Nanobody edits against an alphaproteobacterial thioredoxin-related protein

A loop phenylalanine, flanked by a proline, an aspartate and a helix, marked the site on the target, a thioredoxin-related protein from Alphaproteobacteria. Every structure and every judgement of binding here came from computation, not measurement.

Target: MLRSFVLSAAMTVAFFSLAKAETVLLMAEERGCYWCARWTEEIGPIYPKTAVGKTAPLIRYNRRDETPDVLLTNSVRFTPTFILAHDGQEVGRIEGYPGEDFFWALLKSLFTDANIAIDETGKTNDS

Starting nanobody: QVQLVESGGGVVQPGRSLRLSCAASGFISGLIFMGWYRQAPGKQRELVARIDLRRDSTNYADSVKGRFTISRDNSKNTMYLQMNSLKPEDTAVYYCAALQMQPGAGFYKYWGQGTQVTVSS

Computed backbone of the complex, before any changes:
Amino acid sequence: MLRSFVLSAAMTVAFFSLAKAETVLLMAEERGCYWCARWTEEIGPIYPKTAVGKTAPLIRYNRRDETPDVLLTNSVRFTPTFILAHDGQEVGRIEGYPGEDFFWALLKSLFTDANIAIDETGKTNDS
Amino acid sequence: QVQLVESGGGVVQPGRSLRLSCAASGFISGLIFMGWYRQAPGKQRELVARIDLRRDSTNYADSVKGRFTISRDNSKNTMYLQMNSLKPEDTAVYYCAALQMQPGAGFYKYWGQGTQVTVSS
Repeated sequence: MLRSFVLSAAMTVAFFSLAKAETVLLMAEERGCYWCARWTEEIGPIYPKTAVGKTAPLIRYNRRDETPDVLLTNSVRFTPTFILAHDGQEVGRIEGYPGEDFFWALLKSLFTDANIAIDETGKTNDS
Repeated sequence: QVQLVESGGGVVQPGRSLRLSCAASGFISGLIFMGWYRQAPGKQRELVARIDLRRDSTNYADSVKGRFTISRDNSKNTMYLQMNSLKPEDTAVYYCAALQMQPGAGFYKYWGQGTQVTVSS
């Protein structure tokens, strides 16, 4: 009888040992948002091809809709707002879009501050 | 609201040095980045060097690492780019840039007028 319970506990532990951390970038937007449209035009097509985009896939949502399953540090009051999330928790944000010249610098600062490594395979698109 | 004025460009021989200056004036509260970008004819504008003013850290393009140094003089609101061991491929218009963050108002981006750097024999 006692040996059967040990096997069940071992299976549970092995399952948790295989779990990996998840990193995503949320983009909170709203209808008629000028700077959301500018981001979509300038960054949107490129983002999934970059090292940062592969490390943190984009999840877009309307700020009036239910927020993705992520614990936010504060409510969203500005669009676009970009939220770097790691294991379901906000680790940093960018409130607004300053154009493509500075967006990547802001985003990489979030990764650095959160101590999240960026996948090196997409480094050529890293400006 | 912020003005950036570059100086120090010119024509120099390969292997020589130049020092670019960028003076910031106006309402400079809330600046979070300052940096240098360059654009050669027919090419896209590219980052050269940038300071994160909040974290006091620097970032350089691979092509200039070890040759260029970005710095600032806190007393004069002036940023510098020391360019050593200049190469013909460094020939470009160099632009000073800054990013300002205002809580509740978003971002403001500023560019200088550009200064020409020409490296040729």

Numbering is sequential along each chain, not by an antibody scheme. In the starting design, the first incumbent, binder Phe33, Arg50, Ala97, Leu99 and Lys109 surrounded that phenylalanine, target Phe102. Binder Phe107 covered target Ile94, Gly96, Pro98 and Leu106, while framework Tyr37, Arg45 and Trp111 engaged target Asp101.

1. A105D + G106Y + F107Y ranked far lower than the start. In CDR3, Tyr106 reached target Trp35 and Phe78 and hydrogen-bonded to the Thr79 backbone, while Asp105 only grazed target Phe78. Binder Tyr107 lost target Gly96. The added contacts did not explain the drop.

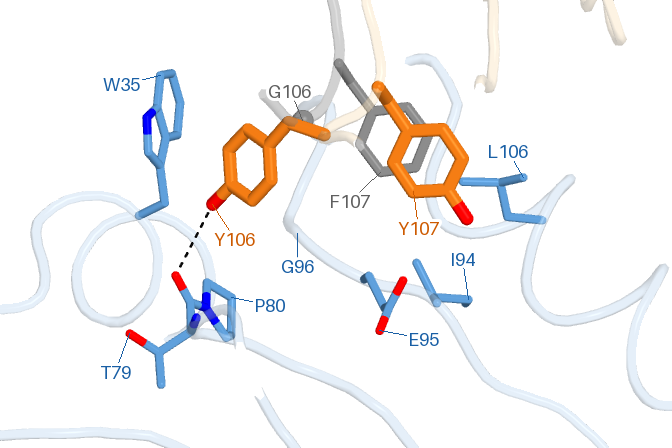
F107Y and G106Y, old side chains gray and new ones orange, with target Trp35, Thr79, Ile94 and Gly96 in blue. Dashes in these pictures mark polar contacts in a single prediction; the text counts only contacts that most of the models share.

2. F33V + R50W + F107Y gave a poorer predicted binder. The smaller Val33 in CDR1 kept target Phe102 but lost Ala105 and Leu106, and Trp50 in CDR2 left target Phe102. Binder Tyr107 gave up target Ile94 and Leu106 while bonding to the Glu95 backbone. The framework's polar links to target Asp101 also disappeared.

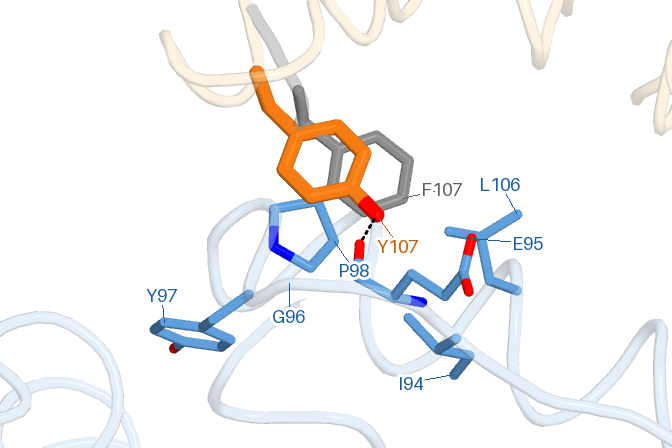
F107Y with target Ile94, Glu95, Tyr97 and Leu106.

3. T58Y + Q102L ranked higher and became the incumbent. Neither binder position, 58 in CDR2 or 102 in CDR3, touched the target consistently before or after, so the contacts left the gain unexplained.

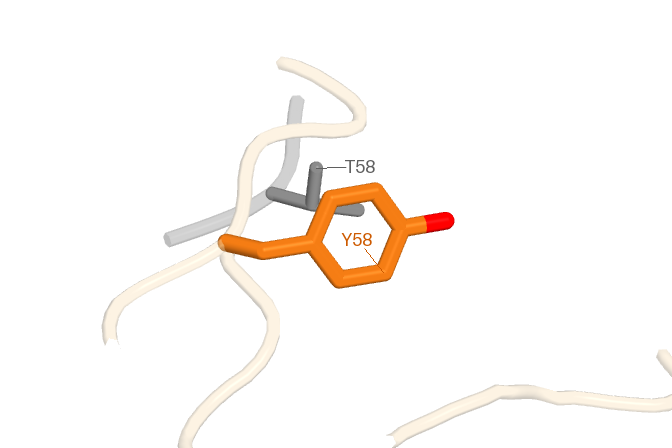
T58Y, with no target residue near enough to draw.

4. A98W + K109W was a far poorer predicted binder and could not be placed reliably. In CDR3, Lys109 had contacted target Phe102, bonded to the Pro98 backbone and paired with Asp101, whereas Ala98 had only brushed target Phe102. Two bulky indoles may have overcrowded this region.

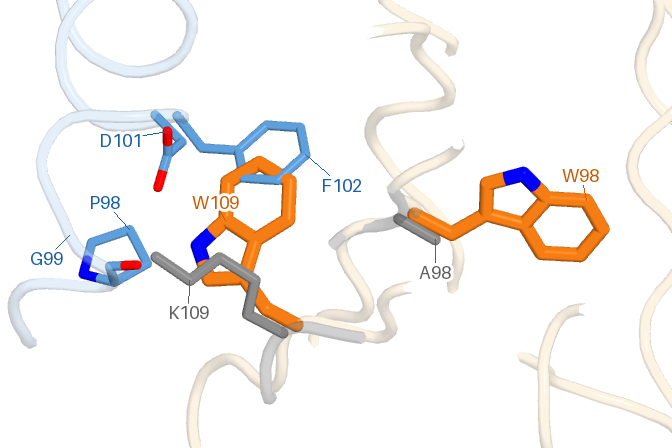
K109W and A98W overlaid on the incumbent's pose, with target Pro98, Asp101 and Phe102.

5. I32Q + R54S + L99N ranked far lower, with no dependable binding geometry. Binder Ile32 and Arg54 had been marginal, but Leu99 in CDR3 had nestled against target Pro98, Phe102 and Leu106. A polar amide probably suited that hydrophobic patch badly, although the edit was not tested alone.

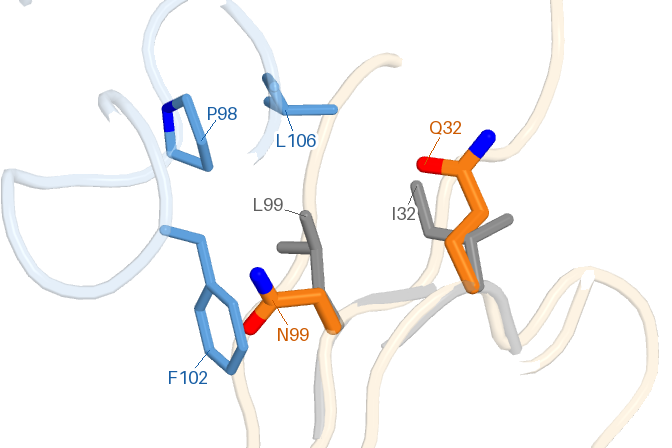
L99N and I32Q overlaid on the incumbent's pose, with target Pro98, Phe102 and Leu106.

6. With R55A + A98M + F107H, the design ranked far lower and its placement became uncertain. Alanine could not reproduce the salt bridge from binder Arg55 to target Asp113, Met98 added bulk to CDR3, and histidine offered a more polar ring to the patch around target Ile94. Any of these could have contributed.

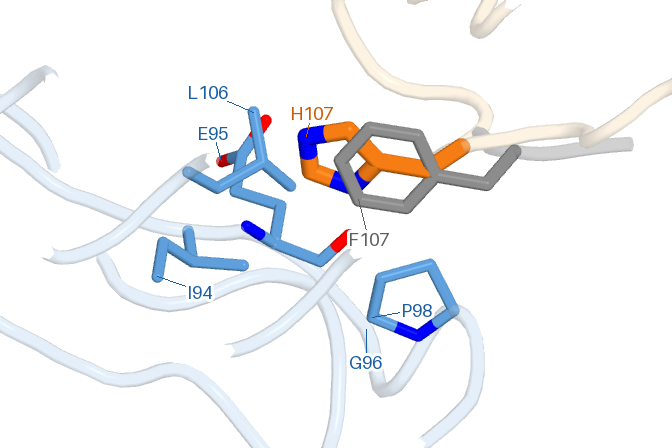
F107H with target Ile94, Gly96, Pro98 and Leu106.

7. F33P + R50I produced a far poorer predicted binder. Binder Pro33 retained only target Phe102, while Ile50 met target Phe102 and Ala105. The nanobody shifted, gaining packing elsewhere but losing the hydrogen bond and salt bridge from its Tyr37 and Arg45 to target Asp101, apparently an unfavorable exchange.

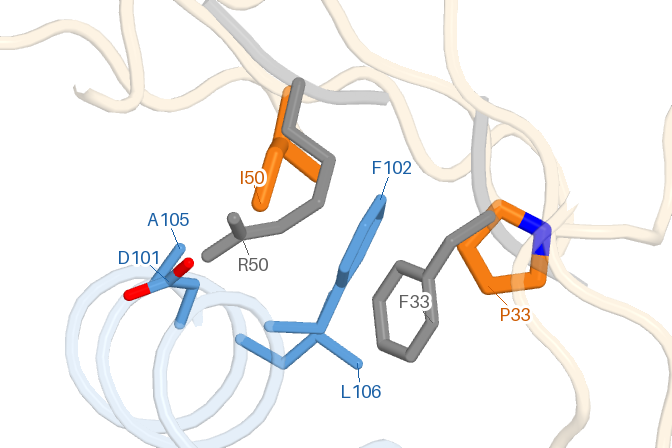
R50I and F33P, with the old binder overlaid on the new pose, beside target Asp101, Phe102 and Ala105.

8. R54L + R55G + L99D ranked far lower and yielded no trustworthy pose. The edits removed both arginines, including the partner of target Asp113, and put a carboxylate where leucine had met target Pro98, Phe102 and Leu106. Burying that charge would probably be costly.

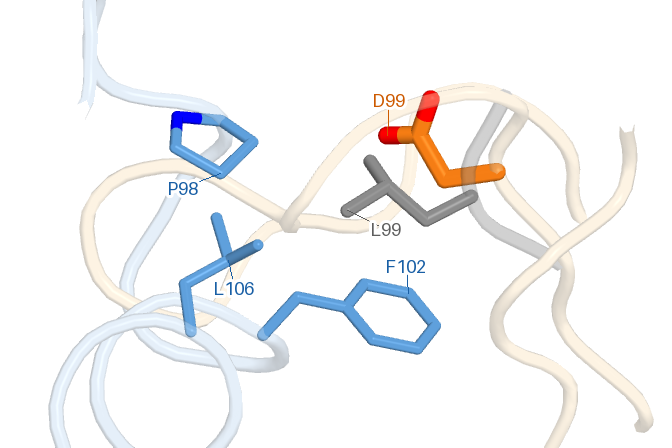
L99D overlaid on the incumbent's pose, with target Pro98, Phe102 and Leu106.

9. Y58T + P103R + K109D was a far poorer predicted binder. Binder Asp109 still touched target Phe102 but lost the bonds to Pro98 and Asp101, and may have repelled the latter. Binder positions 58 and 103 made no lasting contact, though Y58T undid part of variant 3.

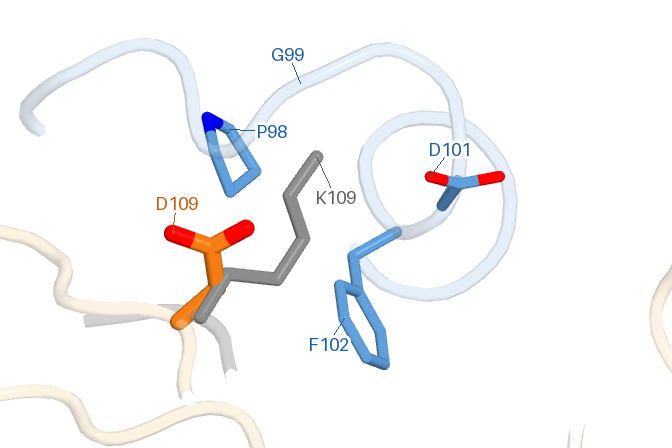
K109D with target Pro98, Asp101 and Phe102.

10. F33N + F107L ranked far lower, leaving the pose unresolved. The binder lost one ring that had rested on target Phe102, Ala105 and Leu106, and another that had covered the patch around Ile94 and Pro98. The smaller replacements presumably could not cover those surfaces.

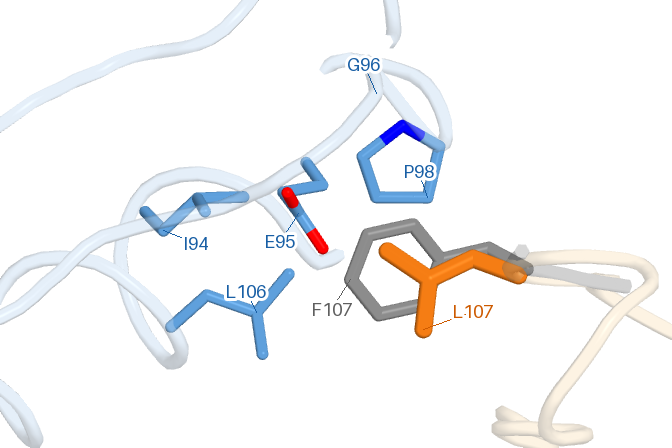
F107L overlaid on the incumbent's pose, with target Ile94, Pro98 and Leu106.

11. R54K + R55K ranked about level with the incumbent and was not kept. In CDR2, Lys55 preserved the salt bridge to target Asp113 and hydrogen-bonded to Ser109, while binder Lys54 made no consistent contact. Either basic side chain seemed adequate here.

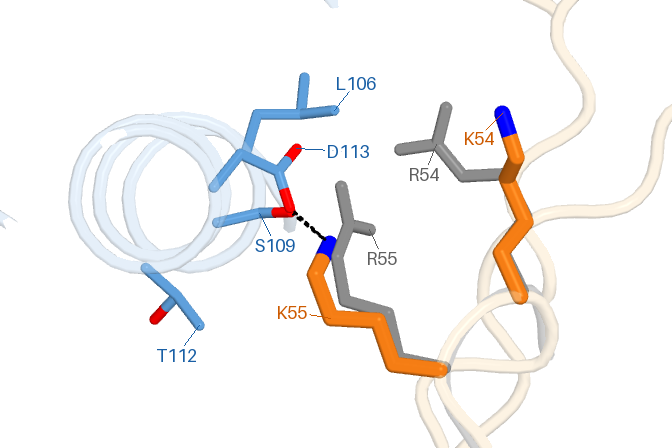
R55K and R54K with target Leu106, Ser109 and Asp113.

12. S57R + A105G + K109I gave a better predicted binder, and all three edits were carried forward. Where serine had made no stable contact, Arg57 in CDR2 lay against target Thr112 and formed a salt bridge with Asp113. Binder Ile109 gave up lysine's polar bonds but stayed on target Phe102, now joined by framework Tyr37. Binder Gly105 skimmed target Phe78 and Glu95. The new charge pair plausibly helped, but its share was not isolated.

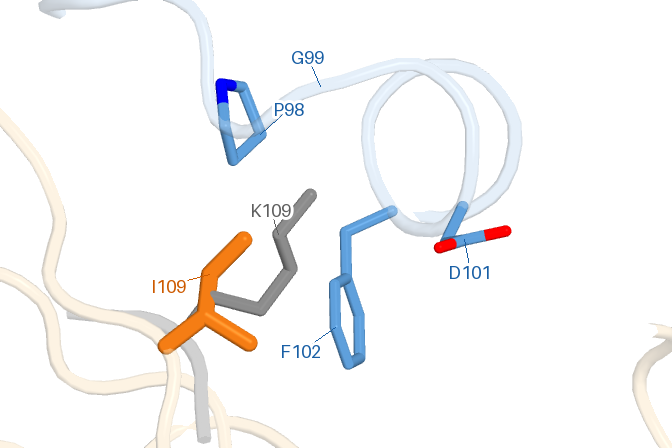
K109I with target Pro98, Asp101 and Phe102.

13. F33Y + R55L + F107D ranked far lower, and no convincing pose emerged. Binder Leu55 could not supply arginine's polar bonds to target Ser109 and Asp113. Binder Asp107 replaced a ring on hydrophobic surface with a charge, a likely penalty, while the effect of Tyr33 could not be separated.

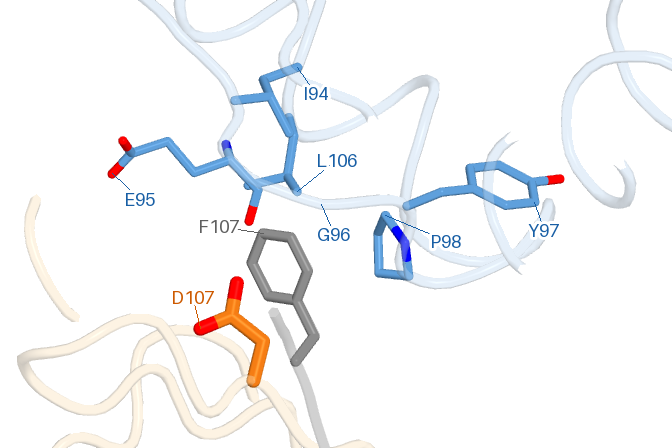
F107D overlaid on the incumbent's pose, with target Ile94, Pro98 and Leu106.

14. R50H + D52E ranked higher and took over as incumbent. In CDR2, His50 withdrew from target Phe102 and scarcely reached Ala105, while the longer Glu52 kept aspartate's hydrogen bond to target Ser109. Framework Trp111 settled against target Asp101 and Phe102, although binder Phe33 lost target Ala105 and Leu106, and binder Arg55 its bond to target Ser109. Repacking around Phe102 may have outweighed those losses.

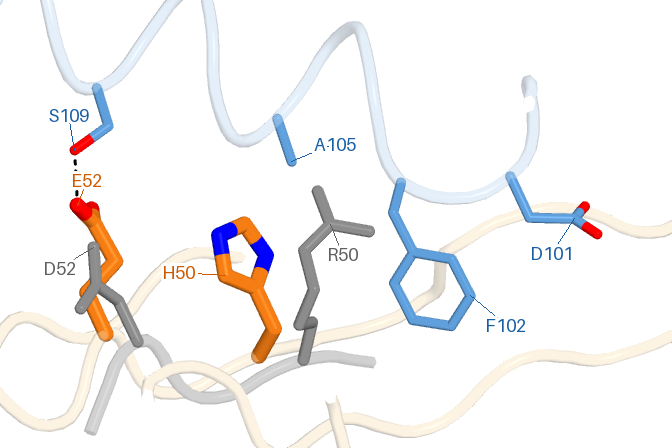
R50H and D52E with target Phe102, Ala105 and Ser109.

15. E52N + I109K made a poorer predicted binder. Binder Asn52 and Arg57 both lacked the earlier hydrogen bonds to target Ser109. Binder Lys109 regained its bond to the target's Pro98 backbone, but not its salt bridge to Asp101. The thinner network at target Ser109 was a possible cause.

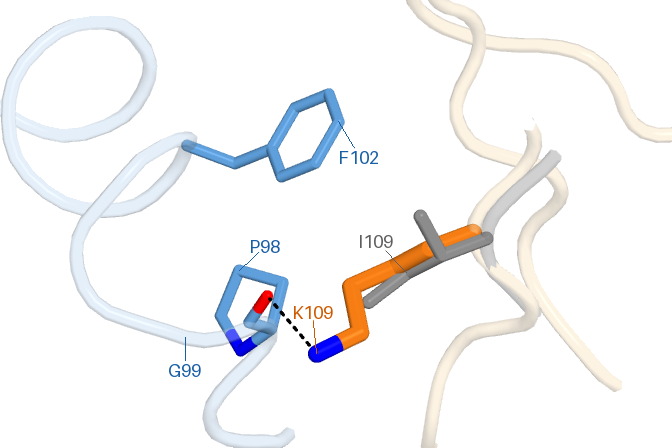
I109K with target Pro98, Gly99 and Phe102.

The best design was variant 14, carrying R50H + D52E + S57R + T58Y + Q102L + A105G + K109I. It ranked far higher than the start, with a confidently predicted interface.

Final nanobody: QVQLVESGGGVVQPGRSLRLSCAASGFISGLIFMGWYRQAPGKQRELVAHIELRRDRYNYADSVKGRFTISRDNSKNTMYLQMNSLKPEDTAVYYCAALQMLPGGGFYIYWGQGTQVTVSS

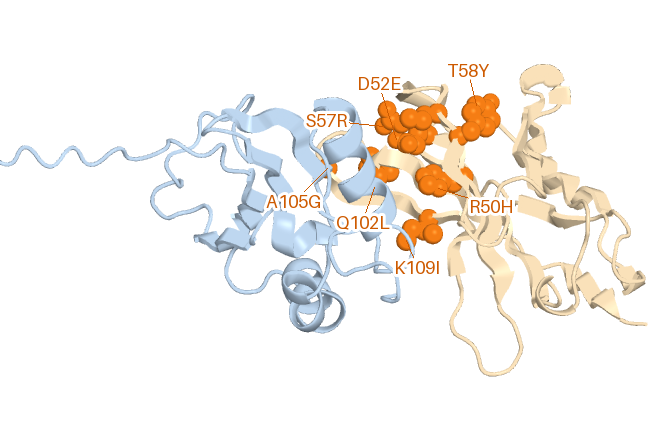
The final complex, with the target pale blue, the binder pale orange and side chains that differ from the start as orange spheres.

The predictions favored a hydrophobic enclosure for target Phe102, built from binder Phe33, Tyr37, Ala97, Leu99, Ile109 and Trp111. Beside it, they favored binder Phe107 across target Ile94, Pro98 and Leu106, with binder Gly106 bonding backbone to backbone with target Glu95. Polar partners bordered this core: binder Tyr37 and Arg45 for target Asp101, an acid at binder position 52 for target Ser109, and basic side chains at binder positions 55 and 57 for target Asp113.

They disfavored variants with polar residues at binder position 99, aspartate or tryptophan at 109, bulk at 98, no positive charge at 55, or any tested replacement of Phe33 or Phe107. Because every variant combined edits, these single-position preferences remain inferences.